Researcher: Which surface does this nanobody cover? The target is a (2Fe-2S) ferredoxin domain-containing protein from Bdellovibrio.

Target: MKHEENPWSKGIVLICTKCHKSISPKLLEEEGNSADNLKMFLKKSFKESGDGSKIRVVTTSCLDVCIDDTQAVTFASTEGETETFAIHPEKDREKLLKHLYQKIK

Starting nanobody: QVQLQESGGGLVQAGGSLRLSCAASGNVSSIFRMGWYRQAPGKEREFVAGILPSTTKYADSVKGRFTISRDNAKNTVYLQMNSLKPEDTAVYYCAAELIDTEGLYWGQGTQVTVSS

In silico complex, binder last:
Amino acid sequence: MKHEENPWSKGIVLICTKCHKSISPKLLEEEGNSADNLKMFLKKSFKESGDGSKIRVVTTSCLDVCIDDTQAVTFASTEGETETFAIHPEKDREKLLKHLYQKIK
Amino acid sequence: QVQLQESGGGLVQAGGSLRLSCAASGNVSSIFRMGWYRQAPGKEREFVAGILPSTTKYADSVKGRFTISRDNAKNTVYLQMNSLKPEDTAVYYCAAELIDTEGLYWGQGTQVTVSS
């Protein structure tokens, strides 16, 4: 078994695709899976800011943290800390983005 | 550590256009979001438009008439104001939200006056 270095220097963001089924459609303005939309928003922002090598954003299946009407998001730092959020995937995405910038600066 | 310098204000007739500029200098990598606010005499300062790396937002009163844009190479944000109305008359302030703070950092403002 070989140790490999992470290609992302600061951390990884995990976004649960299963949460979409538990979010009332009236709470969402965007079409499509809320996790995929949130991923595209975050990745576009990190690409534009030049931070794409610091932080990886992926969608994943169940994280066992879904709460009705919320999107589960986990940030796992390369420094060993892990944070899990239950957010509104559209209204809270800018707050999440700002928090992630604080973590990877 | 961030300095904001607005320019482009002036007097214009209703239906006309103006383009405001806000040049950021200093520690520009600390900026999370830039935007424009305005304050008419006797009123509270109100949000006009904001820009993030991946999105823009507008107050309902300016949607479809105003466009915010950014030139990253110049660290400059623009506000293109079309179809101006007398109620758009205000001092327009550039604002920056920094990554590590909760407040806004303000420029000195530029006067926009729309005559009927």

Modeller: A mostly helical face, with Phe41, Lys44, Ser45 and Glu48 on one stretch, Glu94, Leu97, Lys98, Tyr101 and Gln102 on another, and Lys105 at the end. Numbering is sequential along each chain, without an antibody scheme. All structures and binding effects here are computed, and none is measured.

Researcher: What about glycine in place of Ser54 in the binder's CDR2? The serine contacts target Lys44, Ser45 and Glu48, hydrogen bonding to the last two.

Modeller: The variant is predicted to bind better and is carried forward. Gly54 keeps the backbone bond to Glu48, binder Pro53 gains one to Ser45, and binder Leu52 leaves Glu94. Removing the side chain may let the loop settle more comfortably.

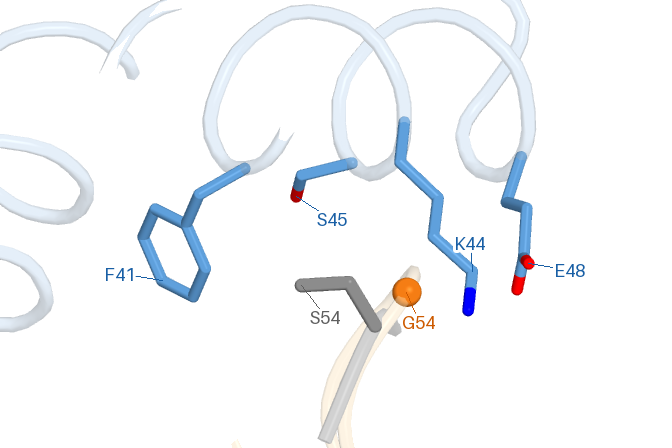
Glycine in place of Ser54 near target Phe41, Lys44, Ser45 and Glu48, with the old side chain gray, the new residue orange and the target blue. Only one of the repeated predictions is pictured each time, with dashes for its possible hydrogen bonds; the text counts only contacts that most of the models share.

Researcher: And tyrosine in place of Phe32 in CDR1, which rests against target Leu97, Lys98 and Tyr101?

Modeller: That is predicted to be deleterious, so phenylalanine stays. Tyr32 keeps those neighbours and hydrogen bonds to Glu94's backbone, but binder Ile99 loses Tyr101. The bond may not repay burying a hydroxyl.

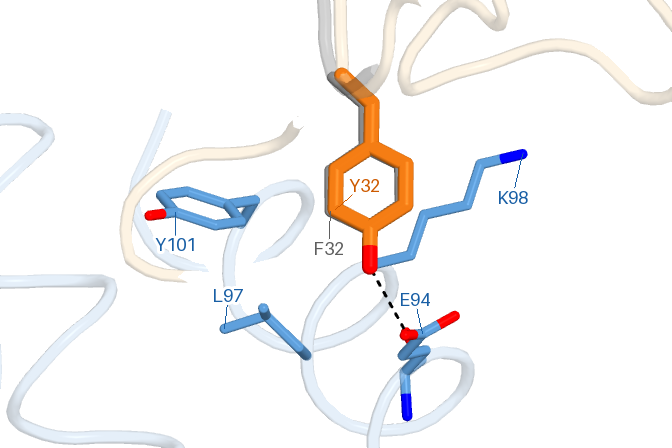
Tyrosine in place of Phe32, with target Glu94, Leu97, Lys98 and Tyr101.

Researcher: Thr55 in CDR2 touches target Phe41. What does histidine in its place do?

Modeller: It is predicted to stabilize the complex and joins the best design so far. His55 lies against Phe41 and Lys44 and hydrogen bonds to Phe41's backbone. Binder Leu52 regains Glu94, and the ring's broader contact apparently outweighs losing Gly54's bond to Glu48 and binder Lys57's salt bridge to Glu94.

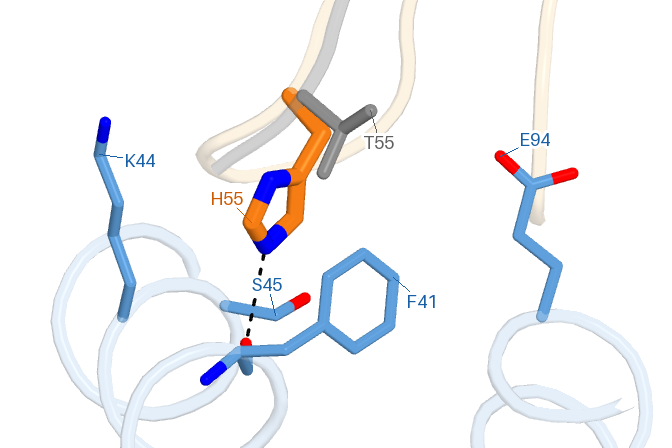
Histidine in place of Thr55, with target Phe41, Lys44, Ser45 and Glu94.

Researcher: What about glutamate in place of Asp100 in CDR3, which forms a salt bridge with target Lys105?

Modeller: The prediction is neutral, and aspartate stays. Glu100 only grazes Gln102 and Lys105, suggesting the bridge contributes little.

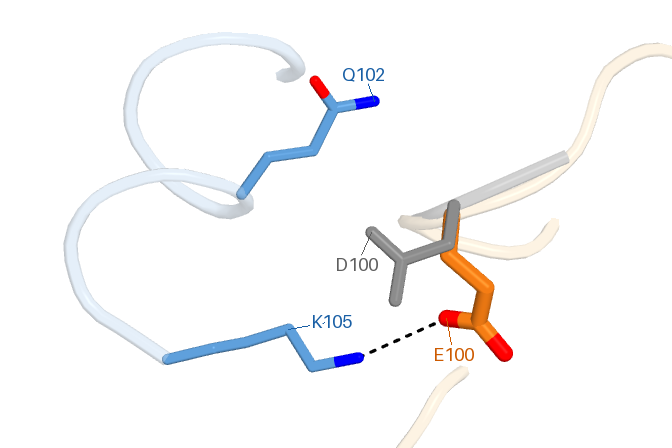
Glutamate in place of Asp100, with target Gln102 and Lys105.

Researcher: Suppose we combine methionine in place of Leu52, phenylalanine in place of Pro53 and threonine in place of His55. On the target, Leu52 touches Glu94, Pro53 meets Ser45, Glu48 and Ser49, and His55 covers Phe41 and Lys44.

Modeller: This variant is predicted to bind worse and is dropped. Met52 extends to Phe41 and Leu97, and Phe53 lies along proline's former partners, but Thr55 hardly reaches Phe41. Undoing the histidine plausibly hurts, though the effects cannot be separated.

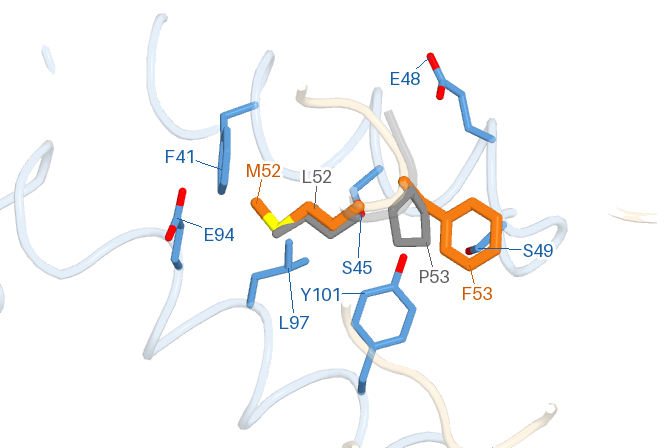
Phenylalanine in place of Pro53 and methionine in place of Leu52, with target Phe41, Ser45, Glu48, Ser49, Glu94, Leu97 and Tyr101.

Researcher: And serine in place of Thr101 in CDR3, whose backbone hydrogen bonds to target Lys98?

Modeller: Predicted binding is essentially unchanged, so threonine remains. Serine makes the same backbone bond, which presumably needs no methyl group.

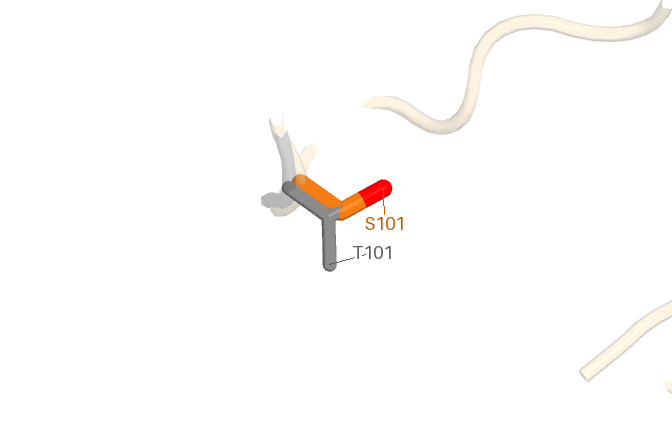
Serine in place of Thr101, with no target residue close enough to be drawn.

Researcher: What of phenylalanine in place of Pro53 alone? The proline touches target Glu48 and Ser49, and its backbone bonds to Ser45.

Modeller: It is predicted to destabilize the complex, and proline stays. Phe53 contacts Ser45, Glu48, Ser49 and Tyr101 but loses the backbone bond, while its binder neighbours gain polar contacts. Proline's compact, rigid ring may shape the loop better.

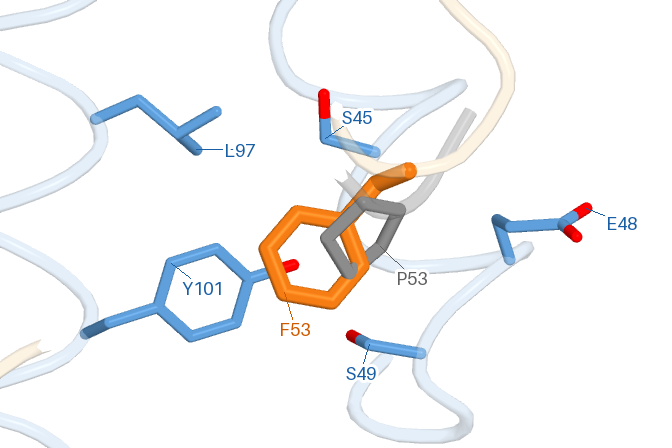
Phenylalanine in place of Pro53, with target Ser45, Glu48, Ser49, Leu97 and Tyr101.

Researcher: How about isoleucine in place of Leu52, leucine in place of Ile99 and glutamate in place of Asp100? Leu52 touches target Glu94, Ile99 in CDR3 rests on Tyr101 and Gln102, and Asp100 pairs with Lys105.

Modeller: Together they are predicted to be beneficial, and all enter the best design so far. Ile52 still meets Glu94, Leu99 adds Lys105 while keeping a backbone bond to Gln102, and Glu100 makes little contact. Binder Pro53 trades Glu48 for Tyr101, and Lys57 recovers its bridge. Since glutamate alone looks neutral, better fit at 52, 99 or both is the likely cause.

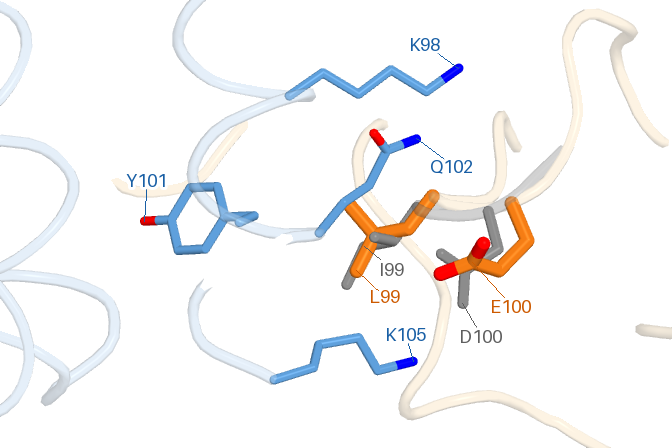
Leucine in place of Ile99 and glutamate in place of Asp100, with target Lys98, Tyr101, Gln102 and Lys105.

Researcher: Ile52 sits against target Glu94. What happens with lysine in its place?

Modeller: The variant is predicted to bind far worse, so isoleucine stays. Lys52 pairs with Glu94 and reaches Leu97, but binder Lys57 loses its bridge and Pro53 leaves Tyr101. One bridge merely replaces another, probably at the cost of burying charge beside a leucine.

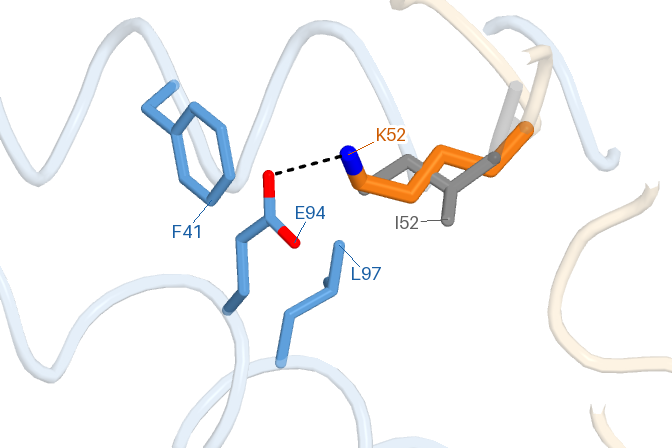
Lysine in place of Ile52, with target Phe41, Glu94 and Leu97.

Researcher: Consider tyrosine in place of Phe32, aspartate in place of His55 and serine in place of Glu100. Phe32 contacts target Leu97, Lys98 and Tyr101, His55 meets Phe41 and Lys44, and Glu100 skims Gln102 and Lys105.

Modeller: The set is predicted to be strongly deleterious and is discarded. Tyr32 again bonds to Glu94's backbone, Ser100 finds no lasting partner, and Asp55 touches Phe41 while bringing negative charge near Glu94. That repulsion may compound tyrosine's earlier penalty, but their shares are unknown.

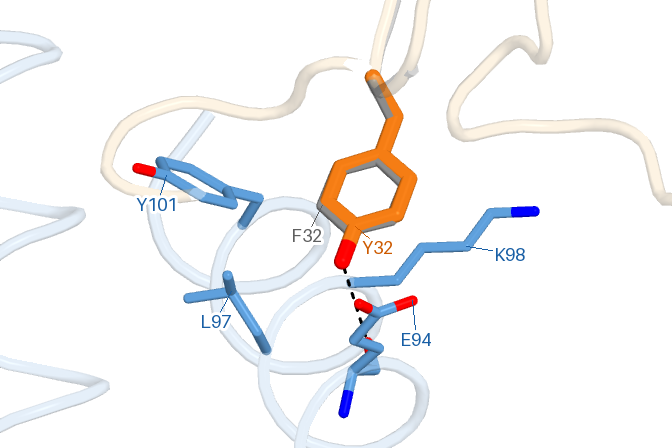
Tyrosine in place of Phe32, with target Glu94, Leu97, Lys98 and Tyr101.

Researcher: And histidine in place of Glu100, which only brushes target Gln102 and Lys105?

Modeller: That is predicted to be neutral, and glutamate is retained. His100 leans on Gln102 and binder Pro53 regains Glu48, while Thr101 loses its bond to Lys98. This position seems tolerant.

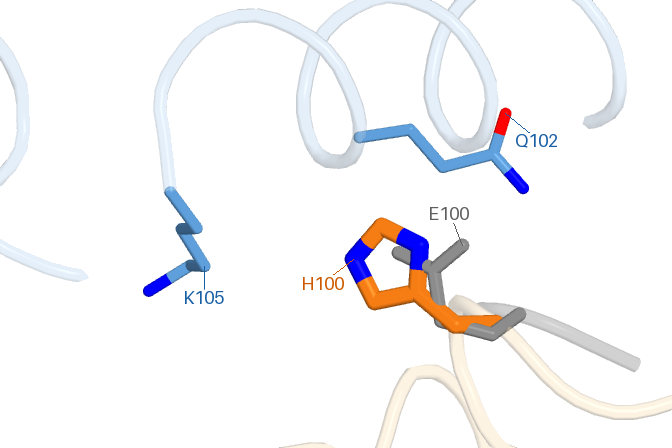
Histidine in place of Glu100, with target Gln102 and Lys105.

Researcher: What about tyrosine in place of His55, which lies on target Phe41 and Lys44 and bonds to Phe41's backbone?

Modeller: It is predicted to bind about equally well, so histidine stays. Tyr55 reproduces those contacts, suggesting that either polar aromatic ring serves.

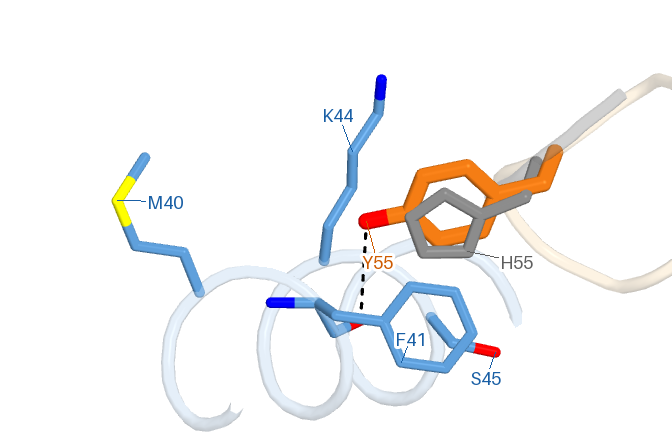
Tyrosine in place of His55, with target Met40, Phe41, Lys44 and Ser45.

Researcher: And methionine in place of Ile52, beside target Glu94?

Modeller: The mutation is predicted to destabilize the complex and is not kept. Met52 adds Phe41 and Leu97, while binder Pro53 moves from Tyr101 to Glu48. Lysine causes that shift too, so long, flexible side chains may displace the loop.

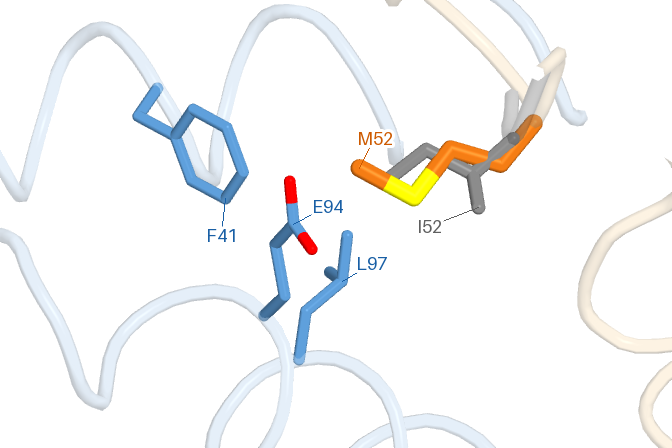
Methionine in place of Ile52, with target Phe41, Glu94 and Leu97.

Researcher: Gly54 now has only glancing contact with target Lys44, Ser45 and Glu48. What does serine in its place do?

Modeller: The variant is predicted to bind worse, and glycine remains. Ser54 hydrogen bonds to Glu48 and Lys44's backbone, though binder Thr101 loses its bond to Lys98. The added bonds don't explain the result; the loop may favor a shape that glycine adopts more easily.

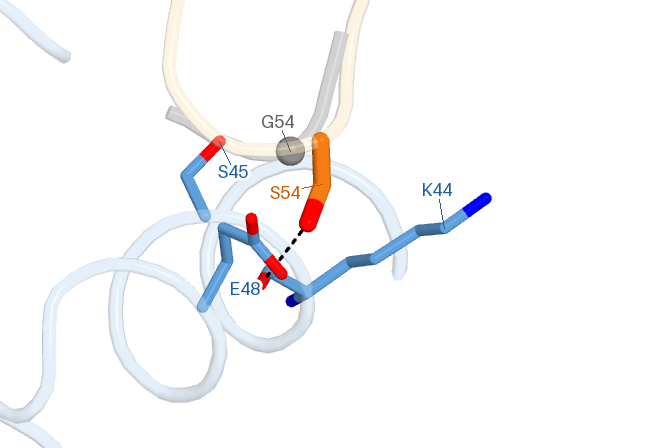
Serine in place of Gly54, with target Lys44, Ser45 and Glu48.

Researcher: Take proline in place of Ser30 in CDR1, alanine in place of Phe32 and valine in place of Thr101. Ser30 hydrogen bonds to target Lys105, Phe32 covers Leu97, Lys98 and Tyr101, and Thr101's backbone bonds to Lys98.

Modeller: This is predicted to bind far worse and is set aside. No reliable bound arrangement emerges, so new contacts cannot be described. Losing the phenyl ring or stiffening CDR1 could be responsible, but neither is isolated.

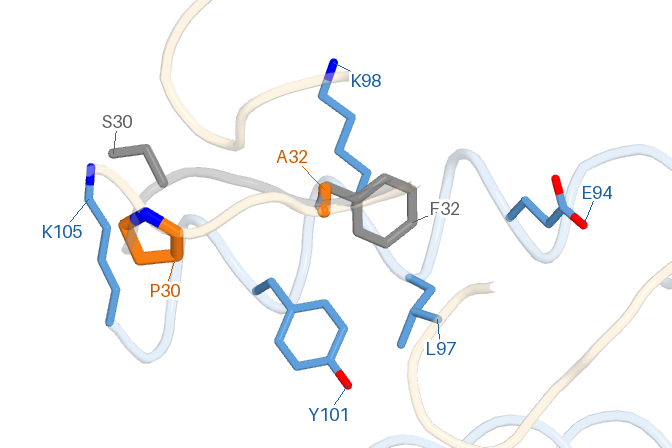
Alanine in place of Phe32 and proline in place of Ser30, with target Glu94, Leu97, Lys98, Tyr101 and Lys105.

Researcher: What about glutamine in place of Pro53, arginine in place of Gly54 and valine in place of Leu99? Pro53 meets target Ser45, Ser49 and Tyr101, Gly54 skirts Lys44, Ser45 and Glu48, and Leu99 spans Tyr101, Gln102 and Lys105.

Modeller: The combination is predicted to destabilize the complex greatly and is not adopted. Arg54 forms a salt bridge with Glu48, but Gln53 loses Tyr101 and the backbone bond to Ser45, and Val99 falls short of Lys105. Altered loop shape and reduced packing may both contribute.

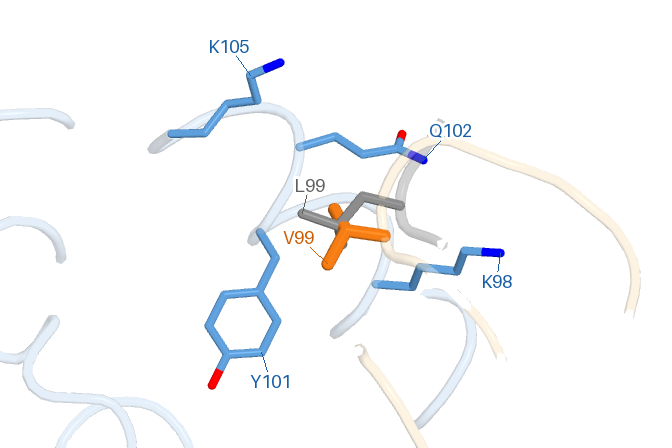
Valine in place of Leu99, with target Lys98, Tyr101, Gln102 and Lys105.

Researcher: Which design comes out best overall?

Modeller: The one carrying Ile52, Gly54, His55, Leu99 and Glu100. It is predicted to bind far better than the start, with a confidently modelled interface.

Final nanobody: QVQLQESGGGLVQAGGSLRLSCAASGNVSSIFRMGWYRQAPGKEREFVAGIIPGHTKYADSVKGRFTISRDNAKNTVYLQMNSLKPEDTAVYYCAAELLETEGLYWGQGTQVTVSS

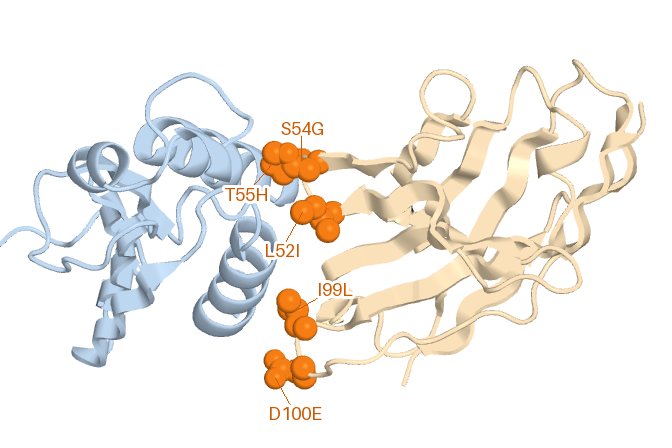
The final complex, with the target pale blue, the binder pale orange and side chains that differ from the start as orange spheres.

Researcher: What does this target want from a binder?

Modeller: The predictions favor nonpolar packing around target Tyr101, from binder Phe32 and Leu99, although leucine's individual benefit is unresolved. In CDR2 they favor a branched hydrophobic residue at 52, proline at 53, glycine at 54, and histidine or tyrosine at 55 against target Phe41 and Lys44. Binder Arg33 and Lys57 pair with target Glu94, and binder Glu97 with target Lys98. Position 100 accepts aspartate, glutamate or histidine, and 101 accepts serine or threonine.

They disfavor tyrosine at 32, long or charged side chains at 52, phenylalanine at 53, serine at 54 and possibly an acid at 55. An extra hydrogen bond or salt bridge seems a poor trade here when it disturbs how the loops fit.